# Nanobody substitutions against a cold-shock protein

The target is the cold-shock protein of *Desulfonema ishimotonii*.

Target sequence: MMIGRVKWFNKDKGYGFIETETYQHVFVHYTCIENGCGIQGLQENEQVMIDEIRRSVQGLQATQVRRVKMRA

Starting nanobody, numbered sequentially along the chain: QVQLQESGGGLVQPGGSLRLSCAASGLISGIIVMSWYRQAPGKERELVATTVTTIGVTQYADSVKGRFTISRDNAKNTVSLQMNSLKPEDTAVYYCNLDILRGGRVYDYWGQGTQVTVSS

A model of the two together, with the target as the first chain:
Amino acid sequence: MMIGRVKWFNKDKGYGFIETETYQHVFVHYTCIENGCGIQGLQENEQVMIDEIRRSVQGLQATQVRRVKMRA
Amino acid sequence: QVQLQESGGGLVQPGGSLRLSCAASGLISGIIVMSWYRQAPGKERELVATTVTTIGVTQYADSVKGRFTISRDNAKNTVSLQMNSLKPEDTAVYYCNLDILRGGRVYDYWGQGTQVTVSS
């Protein structure tokens, strides 16, 4: 479990990358976003919690992500 | 350099079936998203089906759900689209798309397209 910031998210394809505090890049598909908004997913620079990560030879992939709610 | 080769297009009667294939060649490393898009004359290109290699997620356009099935052979970097119960509205050029995601970047590749025509 770690905090990350959305580096970019392609709303037409429904996926993107989150950059962690340790500068790792973690792939996220919109279906892995808890209470997401469908394929349009996440906003660039949005802070998120990565609850589960799969590690493989292909890279890091988030299997569960939550949006972090912050007071305005 | 990655190259994509589509095959399986053609002319078919309404209610018929076709199976499209897309083979990827070259050095492929990273998370892979393989998709089929289509473009009919005078229309914008639209996503038909997609699959993500590491999580097994598939996604279909509403207009093809229950009729089309995307499948993948990981050993050969090949994706197929089984198209059943074809309708004239499915007539289009079908394009294979491969995105390789590595290090926070996307490497995007497209095939040349294969024509599918559904007509009596």

All structures and binding effects described here are predicted by computation, not measured experimentally.

## 1. V106A

V106A comes out ahead of the starting nanobody in the prediction and becomes the parent sequence. This CDR3 position rests against target Trp8 as either valine or alanine. Binder Leu101 now reaches Trp8 too, suggesting that the smaller residue lets the loop settle around the ring. Binder Gln59 stops packing against target Tyr30, and binder Asn97 loses its hydrogen bond to target Lys13.

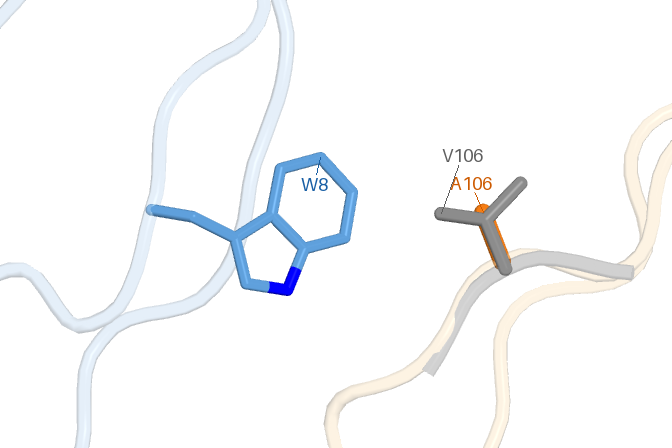
V106A beside target Trp8, with the old side chain in gray, the new one in orange and the target in blue. Each close-up shows one of several predicted models, with close polar atoms joined by dashes; the text goes by what most predictions agree on, which may be fewer bonds.

## 2. L101F + R105K

L101F + R105K comes out far behind the parent sequence, and the binder cannot be placed reliably. In CDR3, Leu101 lies against target Trp8, Tyr15, Phe17 and Phe27, while Arg105 only grazes that patch. A rigid phenyl ring may crowd these aromatics, though neither substitution is tested alone.

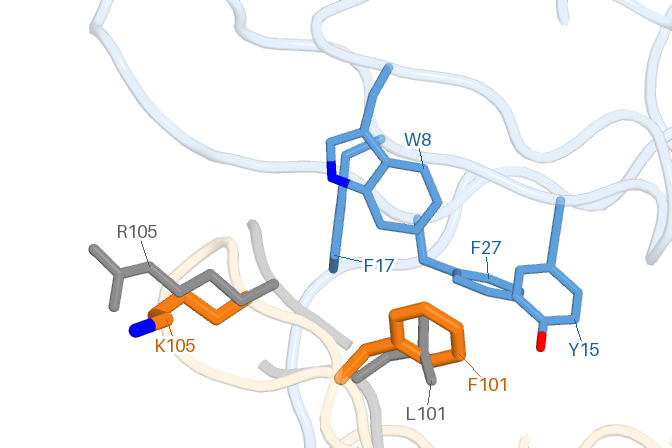
L101F + R105K with target Trp8, Tyr15, Phe17 and Phe27.

## 3. D99Y + D108L

With D99Y + D108L, the candidate falls far behind and has no dependable predicted complex. Both CDR3 aspartates form salt bridges with target Lys13 in the parent sequence, and Asp99 also hydrogen-bonds to target Tyr15. Removing both negative charges probably leaves the lysine poorly compensated.

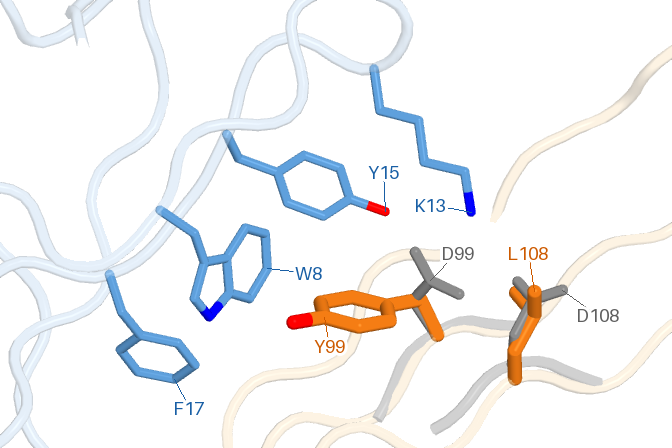
D99Y + D108L overlaid on the parent pose, with target Trp8, Lys13, Tyr15 and Phe17.

## 4. D99F + G103L

The prediction puts D99F + G103L far behind, with the binding mode unresolved. Phenylalanine can reproduce neither the salt bridge from Asp99 to target Lys13 nor its hydrogen bond to Tyr15. Gly103 only brushes target Lys7 and His25, but replacing it could also restrict the CDR3 backbone.

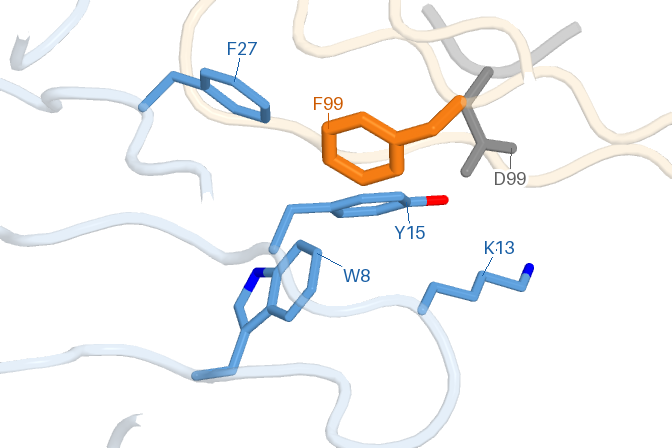
D99F with target Trp8, Lys13, Tyr15 and Phe27.

## 5. T53L + L101P

T53L + L101P lands far behind, leaving the binder's placement uncertain. Thr53 in CDR2 has no lasting contact with the target, whereas Leu101 sits on its aromatic patch. Proline removes a backbone NH and may distort CDR3, although an indirect effect of Leu53 is also possible.

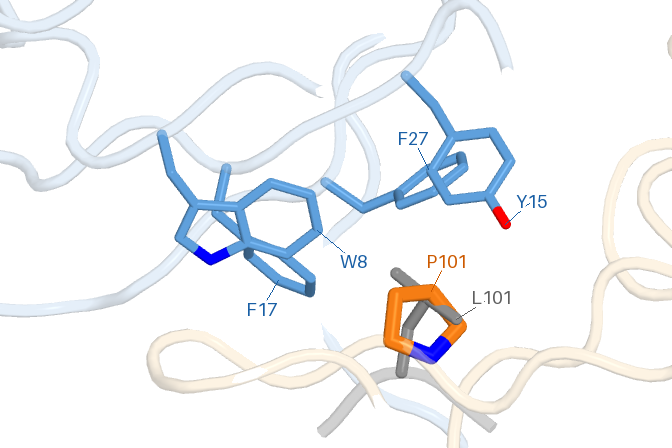
L101P with target Trp8, Tyr15, Phe17 and Phe27.

## 6. V57L

V57L comes out behind in the prediction. In CDR2, Val57 skims target His29 and Thr31, and the longer leucine makes fuller contact with His29. Binder Asn97 regains its hydrogen bond to target Lys13, but Leu101 leaves target Trp8. The local gain may come at the cost of the CDR3 fit.

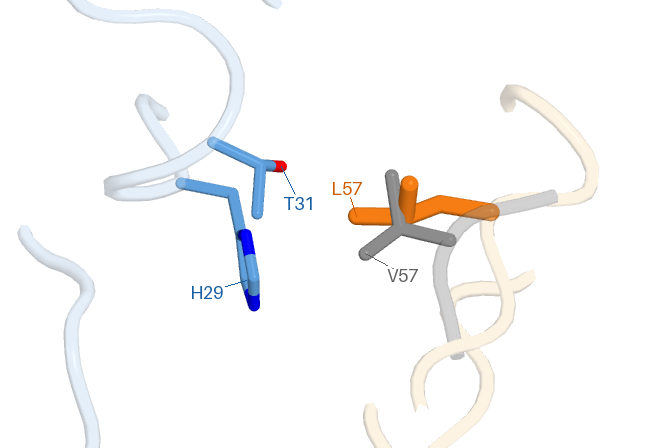
V57L beside target His29 and Thr31.

## 7. D99N + G103R

The candidate carrying D99N + G103R finishes behind the parent sequence. Asn99 keeps the packing and hydrogen bond with target Tyr15 but loses the salt bridge to Lys13, while Arg103 hardly meets target His25. Binder Gln59 gains packing against target Tyr30, and Leu101 loses target Trp8. Since asparagine has nearly the shape of aspartate, the missing charge is a plausible cause, though it is not isolated.

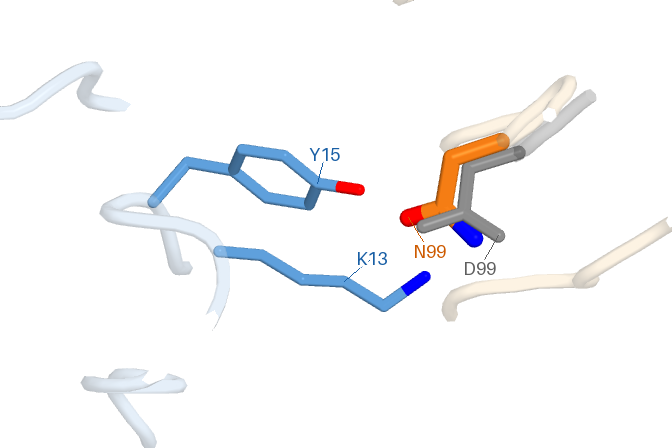
D99N beside target Lys13 and Tyr15.

## 8. G30M

G30M alone drops the candidate far behind, and no trustworthy complex emerges. Gly30 in CDR1 makes only glancing contact with target Gln58, so lost contacts do not explain the result. There may be too little room for a long side chain.

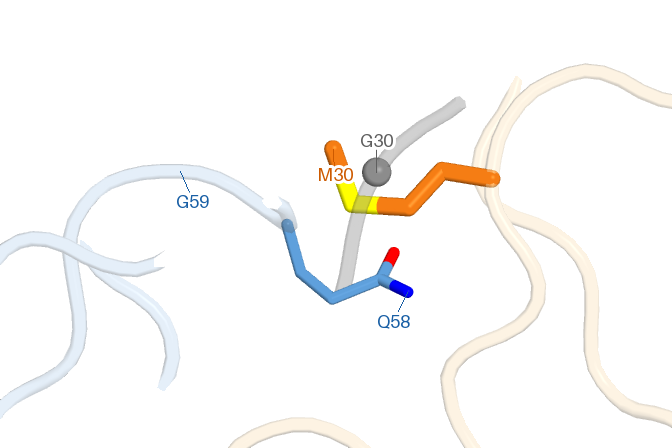
G30M beside target Gln58 and Gly59.

## 9. I31L + D99F

I31L + D99F comes out far behind, without a reliable bound arrangement. Ile31 in CDR1 sits against target Phe27 and Gln58, where leucine's different branching might fit poorly. Phe99 again removes the polar links to target Lys13 and Tyr15, so either substitution could be responsible.

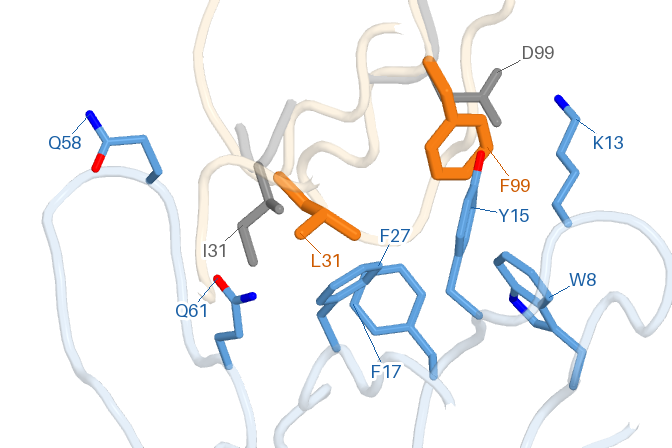
I31L + D99F overlaid on the parent pose, with target residues including Lys13, Tyr15, Phe27 and Gln58.

## 10. Q59Y + L101W

For Q59Y + L101W, the predicted result is far behind, and the new contacts cannot be established. In the parent sequence, CDR2 Gln59 hydrogen-bonds to target Tyr30, and Leu101 covers the target's aromatic patch. Tyrosine may disrupt that bond, and tryptophan, like phenylalanine, may be too bulky at 101.

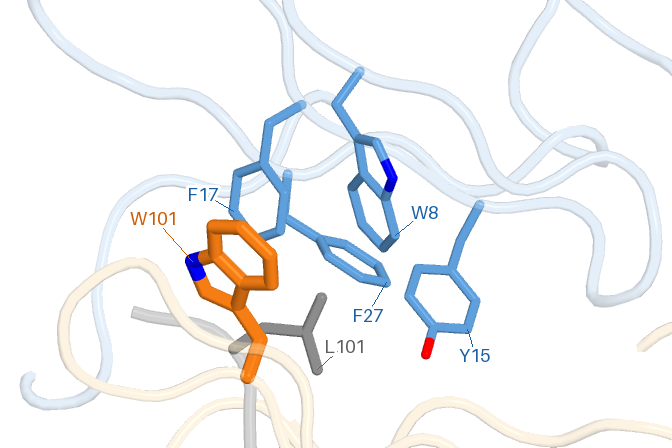
L101W with target Trp8, Tyr15, Phe17 and Phe27.

## 11. G30S + V52T

G30S + V52T comes out about level with the parent sequence and is not kept. Ser30, like glycine, just grazes target Gln58. In CDR2, Thr52 retains valine's contact with target Phe27 but not His29. Binder Tyr37, Leu47 and Asn97 pick up target Lys13, while the hydrogen bonds from Thr54 and Gln59 to target Arg54 and Tyr30 disappear, as does Leu101's contact with target Trp8. These shifts may roughly cancel.

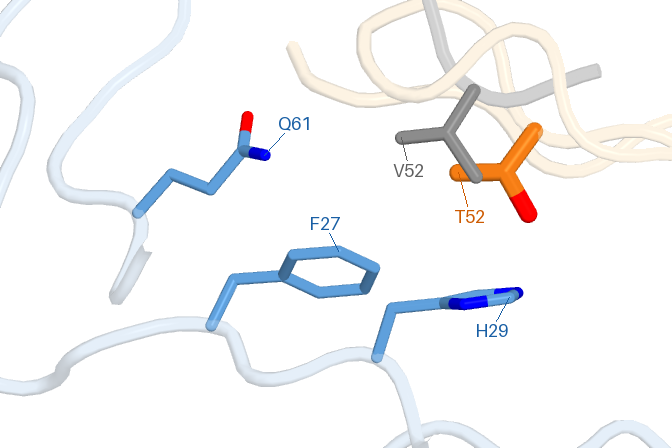
V52T with target Phe27, His29 and Gln61.

## 12. G103Q + A106Y

G103Q + A106Y ends up behind in the prediction. Tyr106 keeps alanine's contact with target Trp8, reaches Lys13 and hydrogen-bonds to Asn10, while Gln103 stays at the fringe near target His25. Binder Asn97 gains a hydrogen bond to target Lys13, yet Leu101 loses Trp8. Despite the added contacts, bulk at 106 may hinder the loop's fit, as valine appears to.

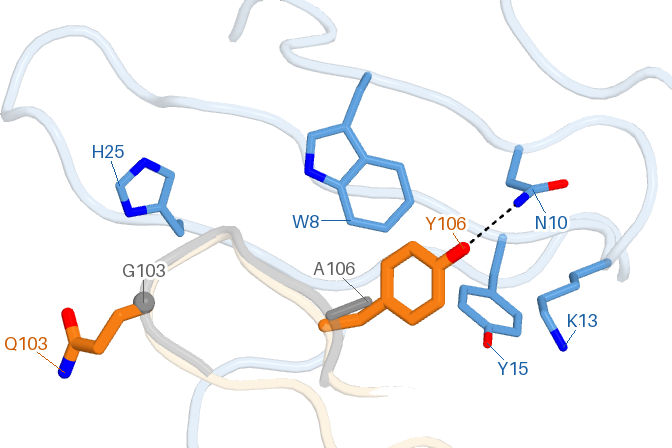
G103Q + A106Y with target Trp8, Asn10, Lys13, Tyr15 and His25.

## 13. I32K + L101A

I32K + L101A comes out ahead, and both substitutions join V106A in the parent sequence. Ile32 in CDR1 has no consistent partner, but the long, polar lysine hydrogen-bonds to target Gln58. Nearby, binder Ser29 bonds to the backbone of target Val57, and the Gly30 backbone to target Gln58. Binder Gln59 also settles against target Tyr30.

Ala101 keeps target Phe17 and Phe27 while giving up Trp8 and Tyr15. Better CDR1 anchoring, a less crowded CDR3 or both could explain the gain.

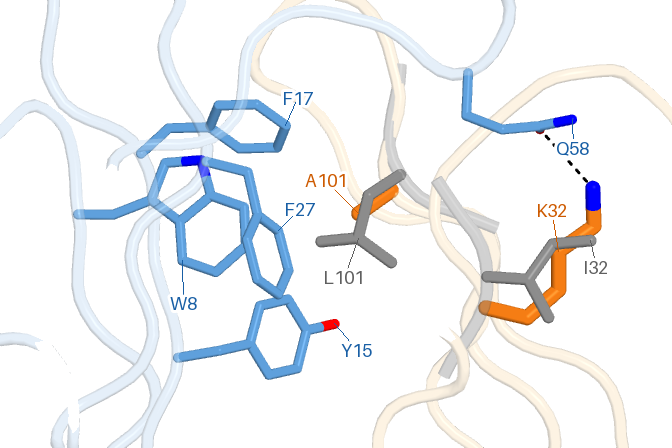
I32K + L101A with target Trp8, Tyr15, Phe17, Phe27 and Gln58.

## 14. D99R + G103D

D99R + G103D falls far behind the new parent sequence, with no credible placement on the target. Arg99 replaces the salt bridge to target Lys13 with a likely repulsion. An aspartate at 103, where glycine only skirts target Lys7, Phe17 and His25, evidently does not compensate.

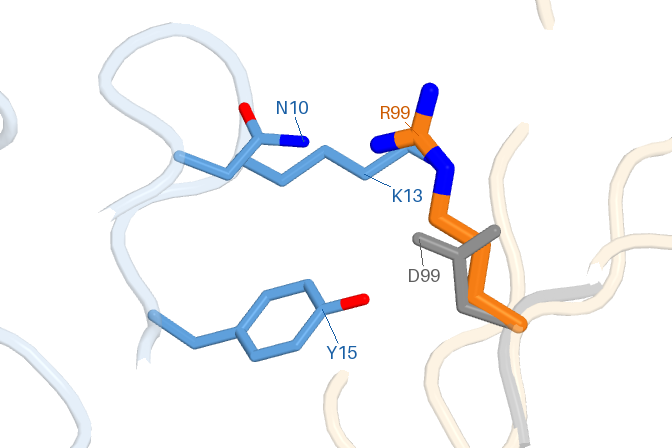
D99R overlaid on the parent pose, with target Asn10, Lys13 and Tyr15.

## 15. V33Y + R105S

The prediction places V33Y + R105S far behind and leaves the interface undefined. Val33 in CDR1 nestles against target Tyr15 and Phe27, where tyrosine may not fit. Arg105 has only marginal contact with target Trp8 and Phe17, but its loss could affect CDR3.

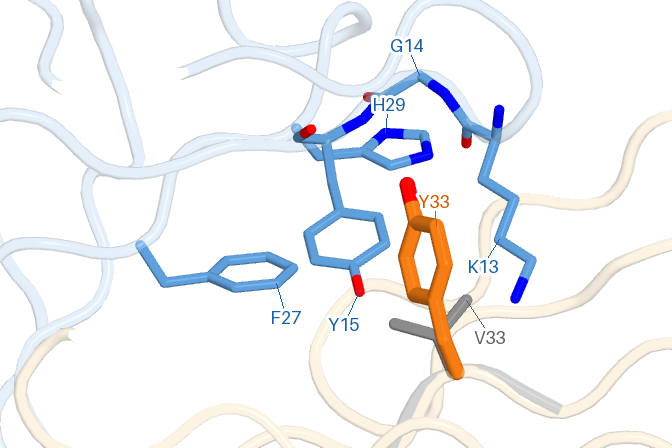
V33Y overlaid on the parent pose, with target residues including Tyr15, Phe27 and His29.

## 16. V33E + V52Y

With V33E + V52Y, the candidate comes out far behind, its orientation uncertain. Both valines touch target Phe27, with Val33 also meeting target Tyr15 and Val52 meeting His29. Burying a charge and adding a large ring could each disturb this close packing.

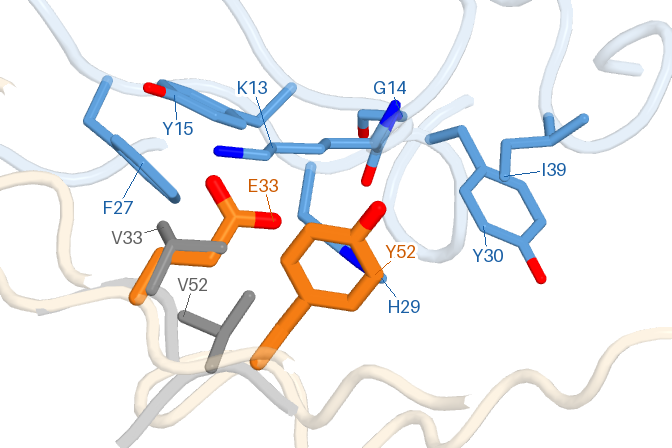
V33E + V52Y overlaid on the parent pose, with target residues including Tyr15, Phe27 and His29.

## 17. I31L + Q59E

I31L + Q59E finishes far behind, and the complex is not reliably modelled. In the parent sequence, Ile31 contacts target Phe27 and Gln61, while Gln59 hydrogen-bonds to target His29 and Tyr30 and leans on Tyr30 and Ile39. Both substitutions preserve size, so altered branching, added charge or the lost amide donor may matter.

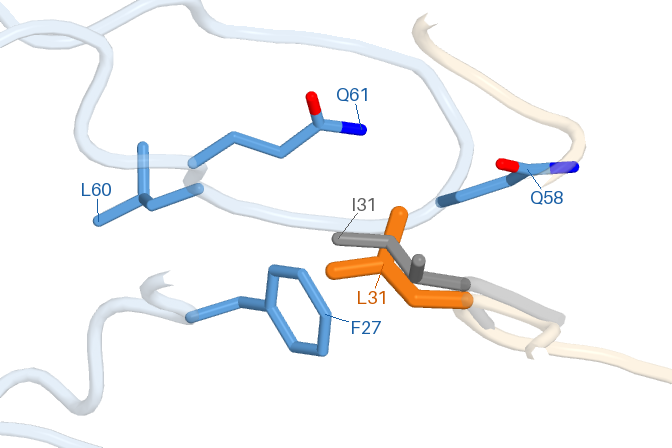
I31L with target Phe27, Gln58, Leu60 and Gln61.

## 18. Q59I + D99K

Q59I + D99K is predicted far behind, with no clear binding mode. Isoleucine's side chain cannot make Gln59's hydrogen bonds to target His29 and Tyr30, and Lys99 would put a positive charge beside target Lys13. Either could account for the drop.

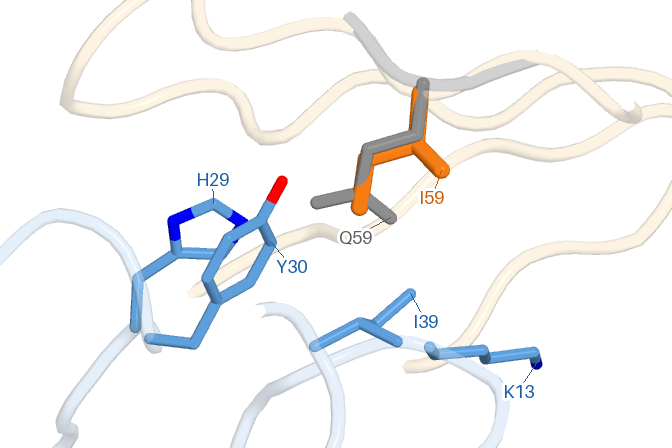
Q59I overlaid on the parent pose, with target Lys13, His29, Tyr30 and Ile39.

## 19. I28T + V52T

I28T + V52T comes out ahead in the prediction and is carried forward. Position 28 in CDR1 makes no persistent target contact with either side chain, and Thr52 lies against target Phe27 and His29 as the similarly shaped valine does. The hydrogen bonds from binder Ser29 to target Val57 and from Gln59 to target Tyr30 are lost. The contacts do not explain the gain.

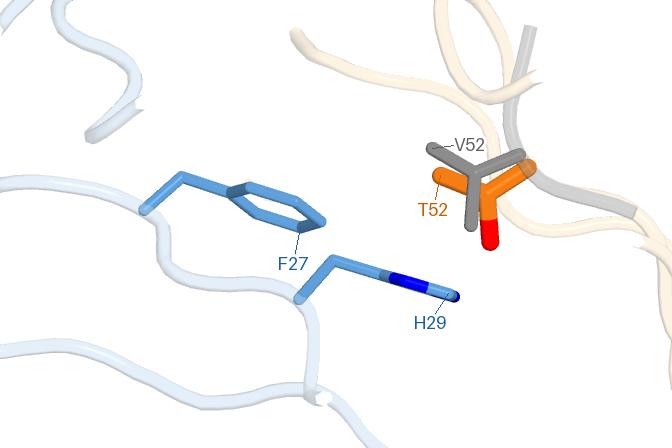
V52T beside target Phe27 and His29.

## The resulting design

The best candidate carries I28T + I32K + V52T + L101A + V106A. It comes out far ahead of the starting nanobody in the prediction, with a confidently modelled interface.

Final sequence: QVQLQESGGGLVQPGGSLRLSCAASGLTSGIKVMSWYRQAPGKERELVATTTTTIGVTQYADSVKGRFTISRDNAKNTVSLQMNSLKPEDTAVYYCNLDIARGGRAYDYWGQGTQVTVSS

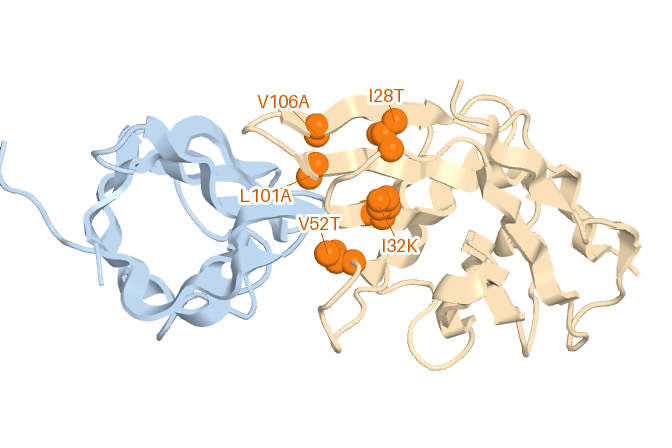
The final complex, with the target in pale blue, the binder in pale orange and side chains that differ from the start as orange spheres.

## What this target wants from a binder

The predictions favor compact side chains against the target's aromatic surface of Trp8, Tyr15, Phe17 and Phe27. Binder Ile31, Val33, Thr52, Ala101 and Ala106 cover it, and the Gly104 backbone hydrogen-bonds to target Trp8.

Around that surface, they favor matched polar groups. An aspartate at binder position 99 pairs with target Lys13 and Tyr15, and a glutamine at 59 engages target His29, Tyr30 and Ile39. Binder Lys32 and the Gly30 backbone bond to target Gln58, and Thr54 bonds to target Gln61.

The predictions disfavor methionine at binder position 30 and leucine at 57, each tested alone. Candidates also fall behind whenever they replace Ile31, Gln59 or Asp99, or carry an aromatic residue at 33, 52, 101 or 106, although that evidence comes from paired substitutions. On this aromatic target, a close fit with small residues is predicted to do better than added rings.